# Design review: nanobody variants against Rpo11

The target was DNA-directed RNA polymerase subunit Rpo11 from Thermoprotei.

Target sequence: MSIDLIPRIKIEKRNDRELIFTLTGDQHGIPNLISKLAIRKPYVSYAAYIVDHPQTSQPRVVIITDGTRDPVDVLIEILIEAKTYAQNLKEAIEKLL

Starting nanobody, numbered sequentially along the chain: ELQLVESGGGLVQAGGSLTVSCAASGFTLGGQVLHWSRQAPGKERELVATILRRGRTYYADTVKGRFTISRDNAKNTLYLQMNSLKPEDTAMYYCARVVVTEELTLYWGQGTQVTVSG

Predicted structure:
């Protein structure tokens, strides 16, 4: 199994400050992580993980920046951070075994 | 029609330097999210370096301080300058672009082999 940089992401809205998207095939874990990492960025003014209908909807993620960063760039930064964290944890576990 | 073609790989002695290139055709590299990744035999593909749409760069911890990603919009070419090379840097190096439409998709080149002896 490979860990690719970009999961399958469908974009619902995009402009120079706002990005709204869903992750195809993921229920809740990755979208929630993305929103939590986004809100920690100083240039992110709003981030949320939204489920309209828990039984029928894919989770939706909203990222709104303060205008100093492109929200697509912010998403890519977060995905890089998330992948790096997972790789570092895997390597630490392998050293203990 | 749309292509990413890596080049500049080869055999280099440990401690040496090498620059690999990724020429783009059919689209412009400016304003794109671009990556270098590498894959050593028997290992998973590893992200090496990223240049974002507005130019901010990111590096894997294993290459930080040694590798530099850059793009030359006039030549429509992405570069990875690799200094202080180690045997652990031996891998097939791939460039990739993120295409932003109604989805985010990743397109890869065919790769260029870098082999570090020593």
């Amino acid at each position: 199994m490979s860990i690719d940089l970009i999961p399958r992401i469908k974009i619902e809205k995009r402009n120079d400050r706002e990005l709204i998207f869903t992750l195809t095939g993921d229920q809740h874990g990755i979208p929630n992580l993305i929103s939590k990492l986004a809100i920690r960025k100083p240039y992110v003014s709003y981030a949320a993980y939204i489920v309209d209908h828990p039984q029928t909807s894919q989770p939706r993620v909203v990222i709104i920046t303060d205008g100093t960063r492109d929200p697509v760039d912010v998403l890519i930064e977060i995905l890089i951070e998330a992948k790096t964290y997972a790789q570092n944890l895997k390597e630490a576990i392998e050293k203990l075994l | 029609e749309l292509q990413l073609v890596e080049s500049g790989g080869g055999l280099v002695q440990a401690g040496g330097s090498l620059t690999v290139s990724c020429a783009a055709s059919g689209f412009t590299l400016g304003g794109q999210v671009l990556h270098w990744s590498r894959q050593a035999p028997g290992k998973e593909r590893e992200l090496v370096a990223t240049i974002l749409r507005r130019g901010r760069t990111y590096y894997a911890d294993t290459v930080k301080g040694r590798f530099t990603i850059s793009r030359d919009n006039a030549k429509n070419t992405l570069y990875l300058q690799m200094n202080s090379l180690k045997p652990e840097d031996t891998a097939m190096y791939y460039c990739a672009r993120v295409v932003v439409t109604e989805e985010l998709t990743l397109y890869w080149g065919q790769g260029t082999q870098v082999t570090v002896s020593g």

Nothing was measured in a lab: every structure and outcome was a computational prediction.

## R56Q

Predicted binding to the target was preserved under R56Q. In the binder's CDR2, R56 had formed a salt bridge with target E77 while lying near the like charge of target R69. Glutamine only grazed both, so losing an attraction and a repulsion together may have evened out. The starting design remained the parent sequence, the best so far and the basis for the next candidate.

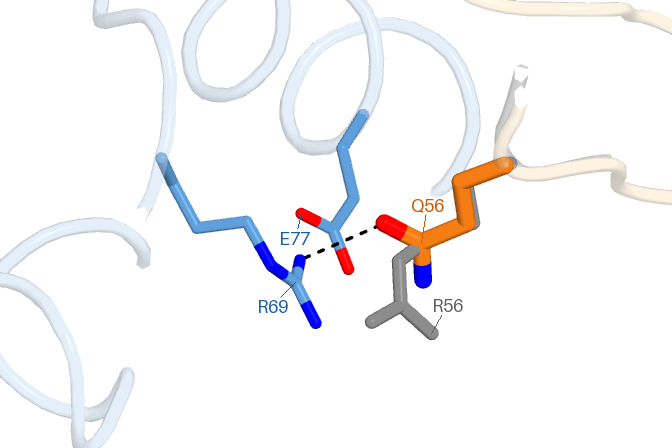
R56Q beside target R69 and E77, with the old side chain gray, the new one orange and target residues blue. These views use one predicted model apiece and draw its polar contacts as dashes; the text counts only contacts that most of the models share.

## V33N, R54Y, Y58K and E102G

The candidate combining V33N, R54Y, Y58K and E102G was predicted to bind more weakly than the parent sequence and was dropped. Binder V33 had rested on target I76, and binder R54 on target R69 and D70. Binder Y58 had hydrogen-bonded to target E77, and binder E102 to the backbone of target I11. The candidate could not be placed reliably, and no single mutation could be blamed.

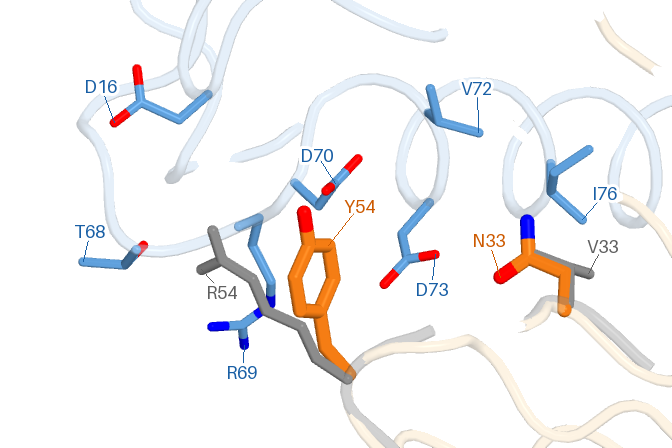
R54Y and V33N laid onto the parent's pose, near target R69, D70, D73 and I76.

## R53S, R54T, R56E and E103Y

Predicted affinity increased with R53S, R54T, R56E and E103Y, and this candidate became the parent sequence. In CDR2, S53 gave up arginine's salt bridge to target D70 but escaped the like charge of target R14. It kept a backbone hydrogen bond to target D73 and added one from its side chain. Binder T54 made little contact, while E56 paired with target R69 and lay near the like charge of target E77.

In CDR3, Y103 lay against target R8 and K10, where glutamate had hardly engaged the target. Less positive charge near the target's arginines and new aromatic packing were both plausible benefits, but this comparison could not separate them.

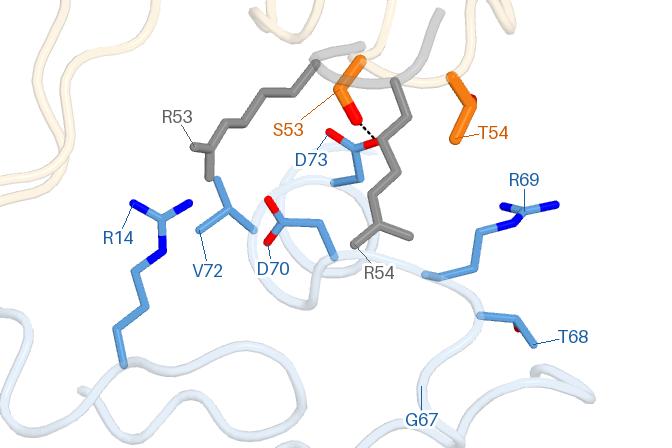
R53S and R54T with target R14, R69, D70 and D73.

## E56R

Modelled binding was preserved under E56R, which was not kept. The binder traded a salt bridge with target R69 for one with target E77, and either residue had a like charge nearby. The earlier gain therefore did not appear to depend on glutamate at this position.

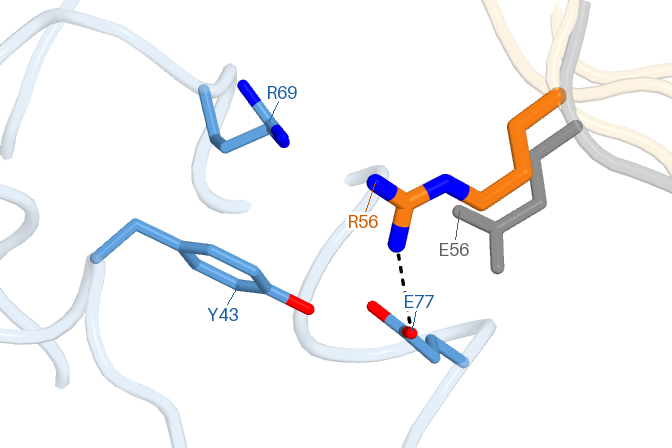
E56R with target Y43, R69 and E77.

## Y103E

The Y103E candidate was predicted to bind far more weakly than the parent sequence. The binder lost the ring that had covered target R8 and K10, and no dependable pose emerged. Glutamate might seem a natural partner for two basic residues, but packing along their long side chains apparently mattered more. This reversal supported a major role for Y103, which stayed.

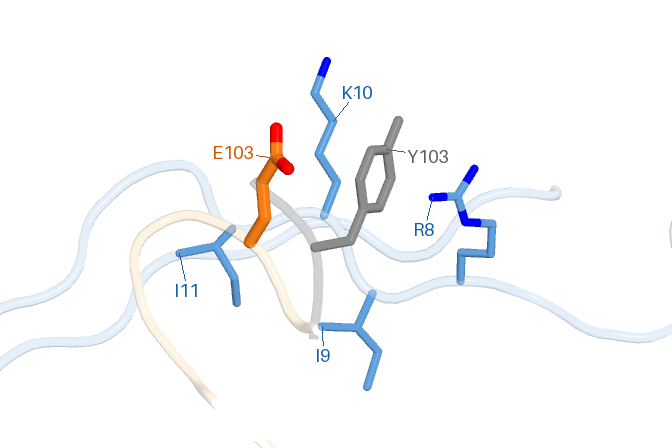
Y103E laid onto the parent's pose, beside target R8, I9, K10 and I11.

## Y103T

Computed affinity fell sharply after Y103T, and the mutation was discarded. The binder again had no reliable placement. Because threonine is neutral, negative charge alone could not account for the losses at this position. Its short side chain probably could not replace tyrosine's broad contact with target R8 and K10.

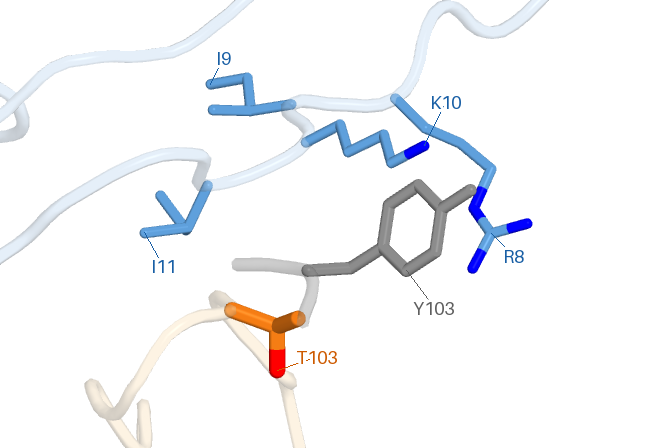
Y103T on the parent's pose, with target R8 through I11.

## S53N

Predicted binding was impaired under S53N, so serine stayed. Asparagine maintained the hydrogen bonds to target D73 and added one to target D70, while binder Y103 lost its packing against target R8. The local contacts did not explain the decline, though the change in CDR3 may have contributed. An extra hydrogen bond was no guarantee of a better design.

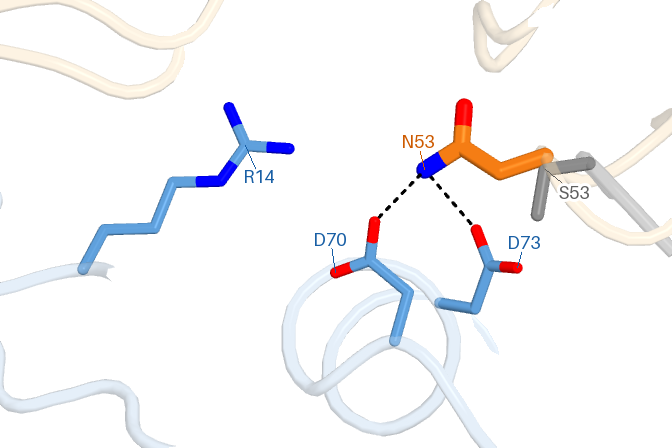
S53N with target R14, D70 and D73.

## L104Q

The L104Q candidate had far weaker predicted binding than the parent sequence and was set aside. In CDR3, L104 had made a backbone-to-backbone hydrogen bond with target strand residue I9, and its side chain had nestled against target I9 and I76. The variant's pose was uncertain, but a polar amide was probably a poor fit for this hydrophobic patch.

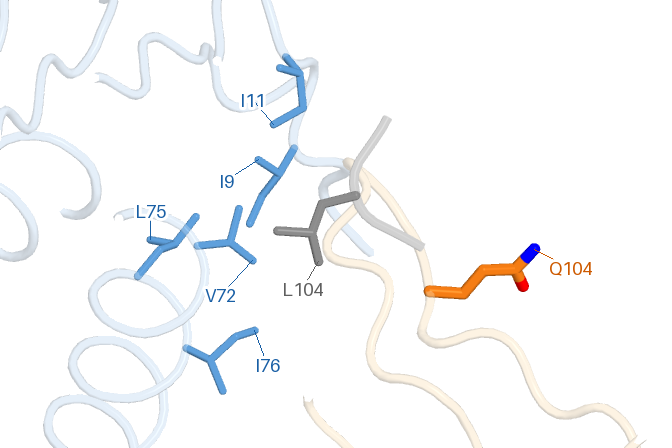
L104Q laid onto the parent's pose, among target I9, I11, V72, L75 and I76.

## T54D

Predicted affinity rose following T54D, which entered the parent sequence. Threonine at this CDR2 position had only brushed target R69 and D73, whereas aspartate formed a salt bridge with R69. That pairing apparently outweighed both the nearby negative charge of D73 and the loss of contact between binder L104 and target I76.

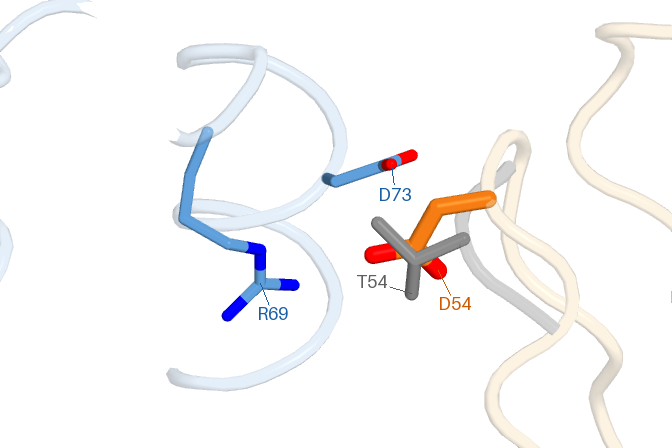
T54D with target R69 and D73.

## Y103E alongside D54

Modelled binding was severely impaired under Y103E in the new parent sequence, so tyrosine was retained. Here the ring had leaned on target K10, and without it the binder could not be positioned with confidence. The gain from binder D54 evidently did not make the tyrosine dispensable.

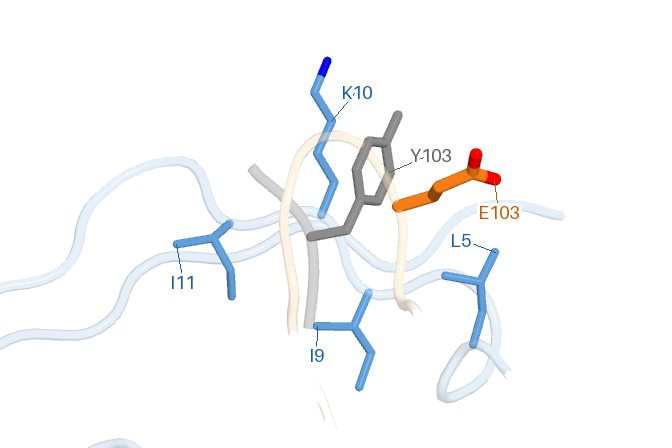
Y103E on the parent's pose, near target L5, I9, K10 and I11.

## V98T

The V98T candidate was on par with the parent sequence in predicted binding and was not adopted. Both valine and the similarly shaped threonine made only glancing contact from CDR3 to target I76, and binder L104 regained its packing there. A hydroxyl was probably tolerated because position 98 was peripheral.

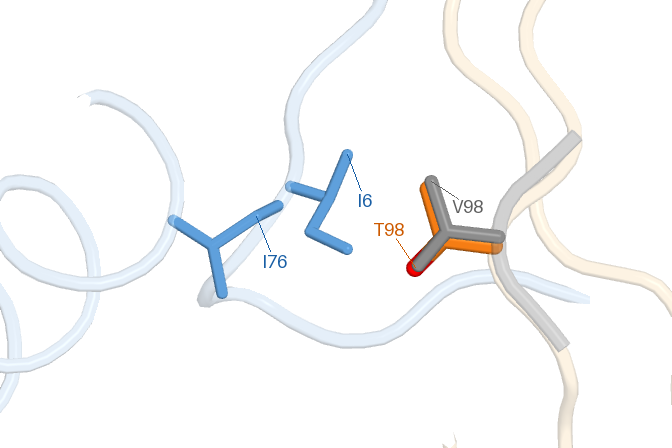
V98T with target I6 and I76.

## Y107V

Computed affinity was maintained following Y107V, and the parent sequence stayed unchanged. This CDR3 tyrosine had touched target M1 and I3, while valine made no lasting contact. Binder L104 again picked up target I76. The contacts with the target's N-terminus seemed to contribute little.

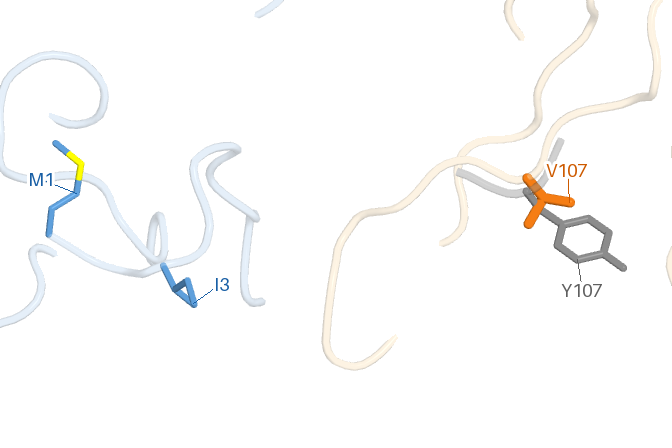
Y107V with target M1 and I3.

## E56R alongside D54

Predicted binding improved under E56R this time, and the mutation was carried forward. With binder D54 paired to target R69, E56 no longer had its own salt bridge but still sat near the negative charge of target E77. Arginine removed that mismatch and packed against R69 despite their shared charge. The same mutation had made little difference beside T54, suggesting that its value depended on binder position 54.

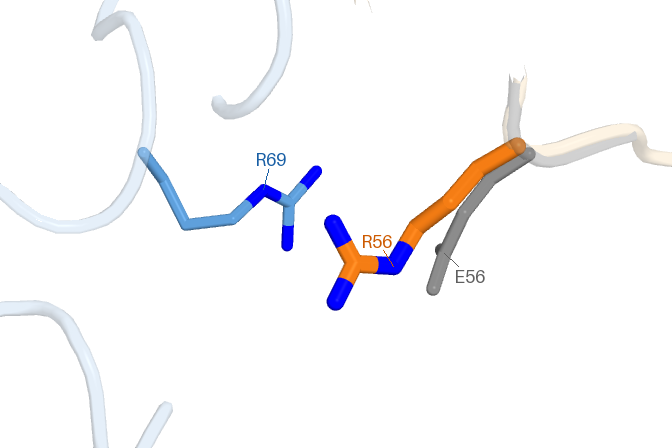
E56R beside target R69.

## Y58K

The Y58K candidate was predicted to bind far more weakly than the parent sequence and was rejected. In CDR2, Y58 had hydrogen-bonded to target helix residue E77 and lain across E77 and I80. Lysine held no steady contact, even with that acidic partner available. The pose shifted, and binder D54 lost its salt bridge to target R69, suggesting that the ring helped orient the whole loop.

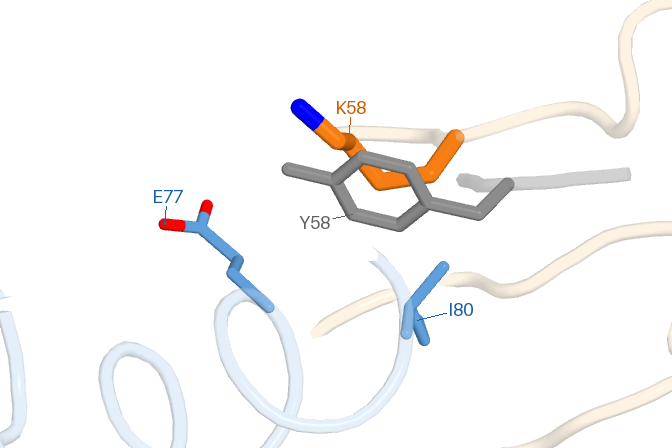
Y58K with target E77 and I80.

## L52R

Expected affinity dropped steeply with L52R, so leucine remained. Binder L52 had sat against D73 and I76 on the target helix, and the arginine variant gave no trustworthy pose. Although target D73 and E77 offered negative charge, this spot seemed better suited to compact hydrophobic packing.

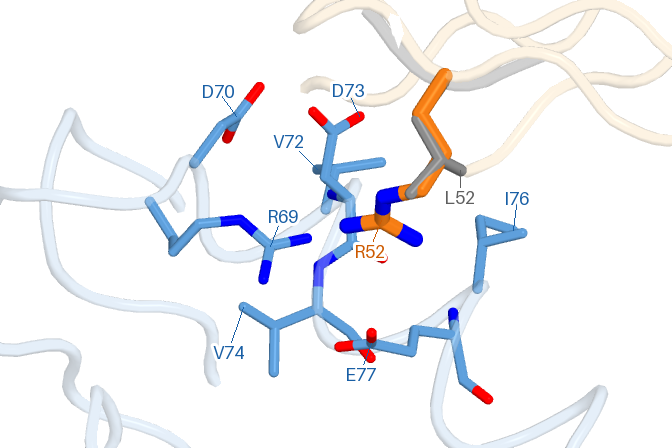
L52R laid onto the parent's pose, near target R69, D73, I76 and E77.

## V33I, R56H, T101D and Y103E

Predicted binding was impaired under V33I, R56H, T101D and Y103E, and none was kept. In CDR1, I33 extended its contact from target I76 to V72 and D73. Binder H56 still met target R69, and D101, like threonine, scarcely reached target I11. Binder E103 formed a salt bridge with target R8 and touched K10. Losing tyrosine was a likely cause given the earlier results, but the four effects were not separated.

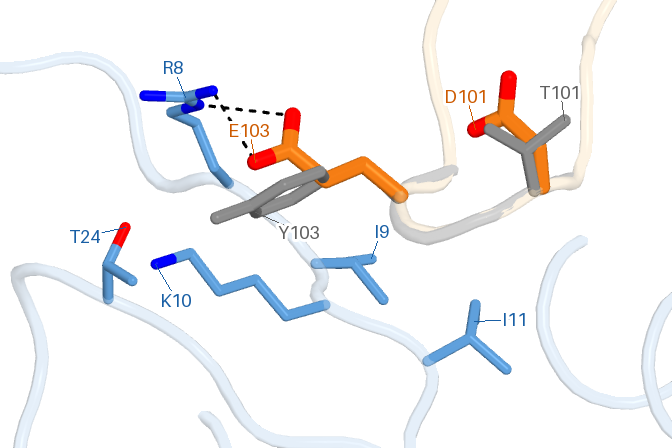
Y103E and T101D with target R8, K10, I11 and T24.

## Y103P

The Y103P candidate bound far more weakly than the parent sequence in the prediction and was dropped. No reliable pose was obtained. Proline removed the aromatic surface that had met target R8 and K10. It may also have distorted the stretch where binder E102 and L104 paired with the target strand's backbone.

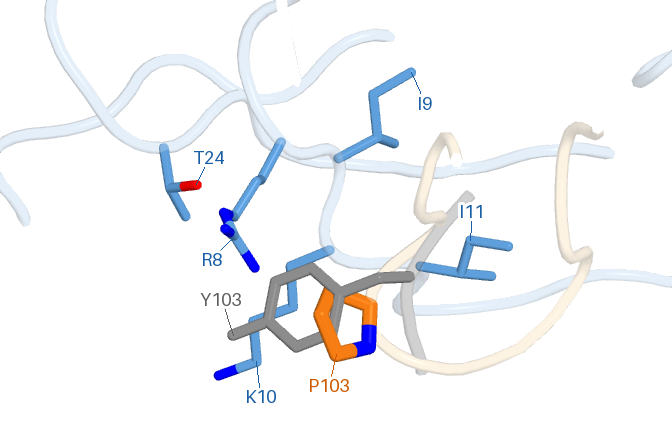
Y103P with target R8, I9, K10, I11 and T24.

## R56Y

Modelled affinity decreased greatly following R56Y, so arginine stayed. Binder R56 had lain against target R69, whereas tyrosine found no stable contact. That change alone did not explain so large a loss, since glutamine had been tolerated with little contact in the starting design.

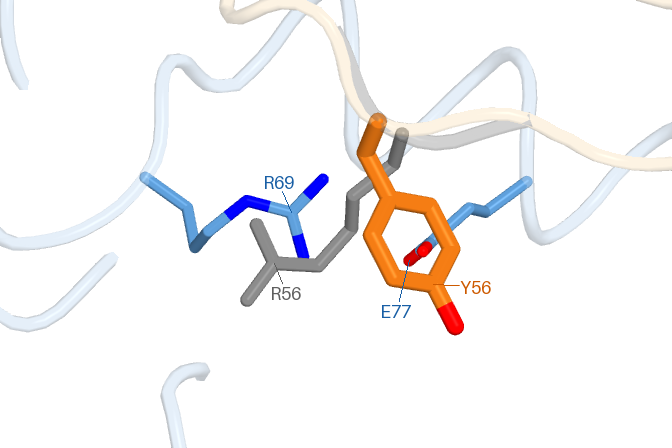
R56Y with target R69 and E77.

## L52Y, E102P, Y103T and L104V

Predicted binding was badly impaired under L52Y, E102P, Y103T and L104V, and the parent sequence stood. The mutations altered both the binder's packing on target D73 and I76 and the CDR3 segment running along target R8 to I11. Proline lacks a backbone NH and might have disturbed the pairing with I11. With the pose unresolved, the loss could not be apportioned, although Y103T alone had been very costly earlier.

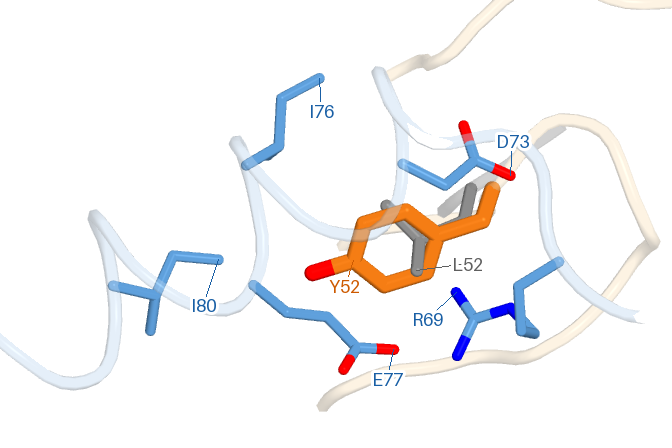
L52Y with target R69, D73, I76, E77 and I80.

## R53S, R54D and E103Y together

The best design overall was: ELQLVESGGGLVQAGGSLTVSCAASGFTLGGQVLHWSRQAPGKERELVATILSDGRTYYADTVKGRFTISRDNAKNTLYLQMNSLKPEDTAMYYCARVVVTEYLTLYWGQGTQVTVSG

It differed from the start by R53S, R54D and E103Y, with position 56 back at arginine. Its predicted binding was far better than that of the starting design, and its interface was modelled with moderate confidence.

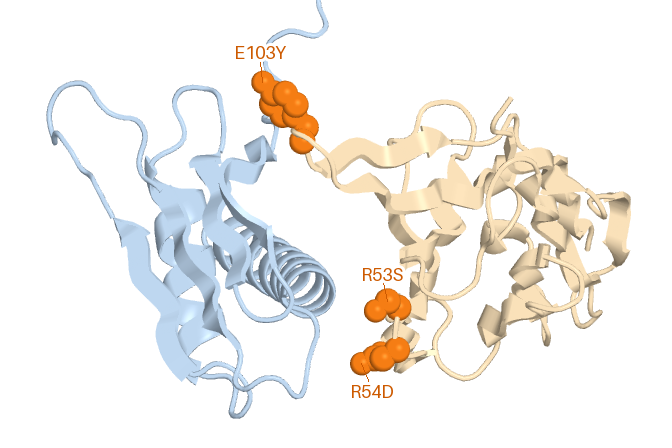
The whole final complex, with the target pale blue, the binder pale orange and the side chains changed by R53S, R54D and E103Y as orange spheres.

The predictions favored a binder that engaged both the target's strand and its neighboring helix. Along the strand, binder E102 and L104 made backbone hydrogen bonds to target I11 and I9, and binder V100 packed against target I11, R14 and V72. The clearest side-chain preferences there were an aromatic tyrosine at 103, over target R8 and K10, and a hydrophobic leucine at 104.

On the helix, the predictions favored binder L52 against target D73 and I76, and binder Y58 against target E77 and I80. Binder V33, L47, T50 and V98 added packing around I76 and I80. Toward the adjoining target loop, the preferred binder residues were a small hydrogen-bonding serine at 53, an acidic aspartate at 54 facing target R69 and, once that pair was present, arginine at 56.

Binder positions 98 and 107 tolerated the mutations tried. The changes to avoid were a larger amide at 53, tyrosine at 56, and trading the packing residues at 52, 58, 103 or 104 for charged or nonaromatic polar ones, even where an opposite charge lay nearby on the target.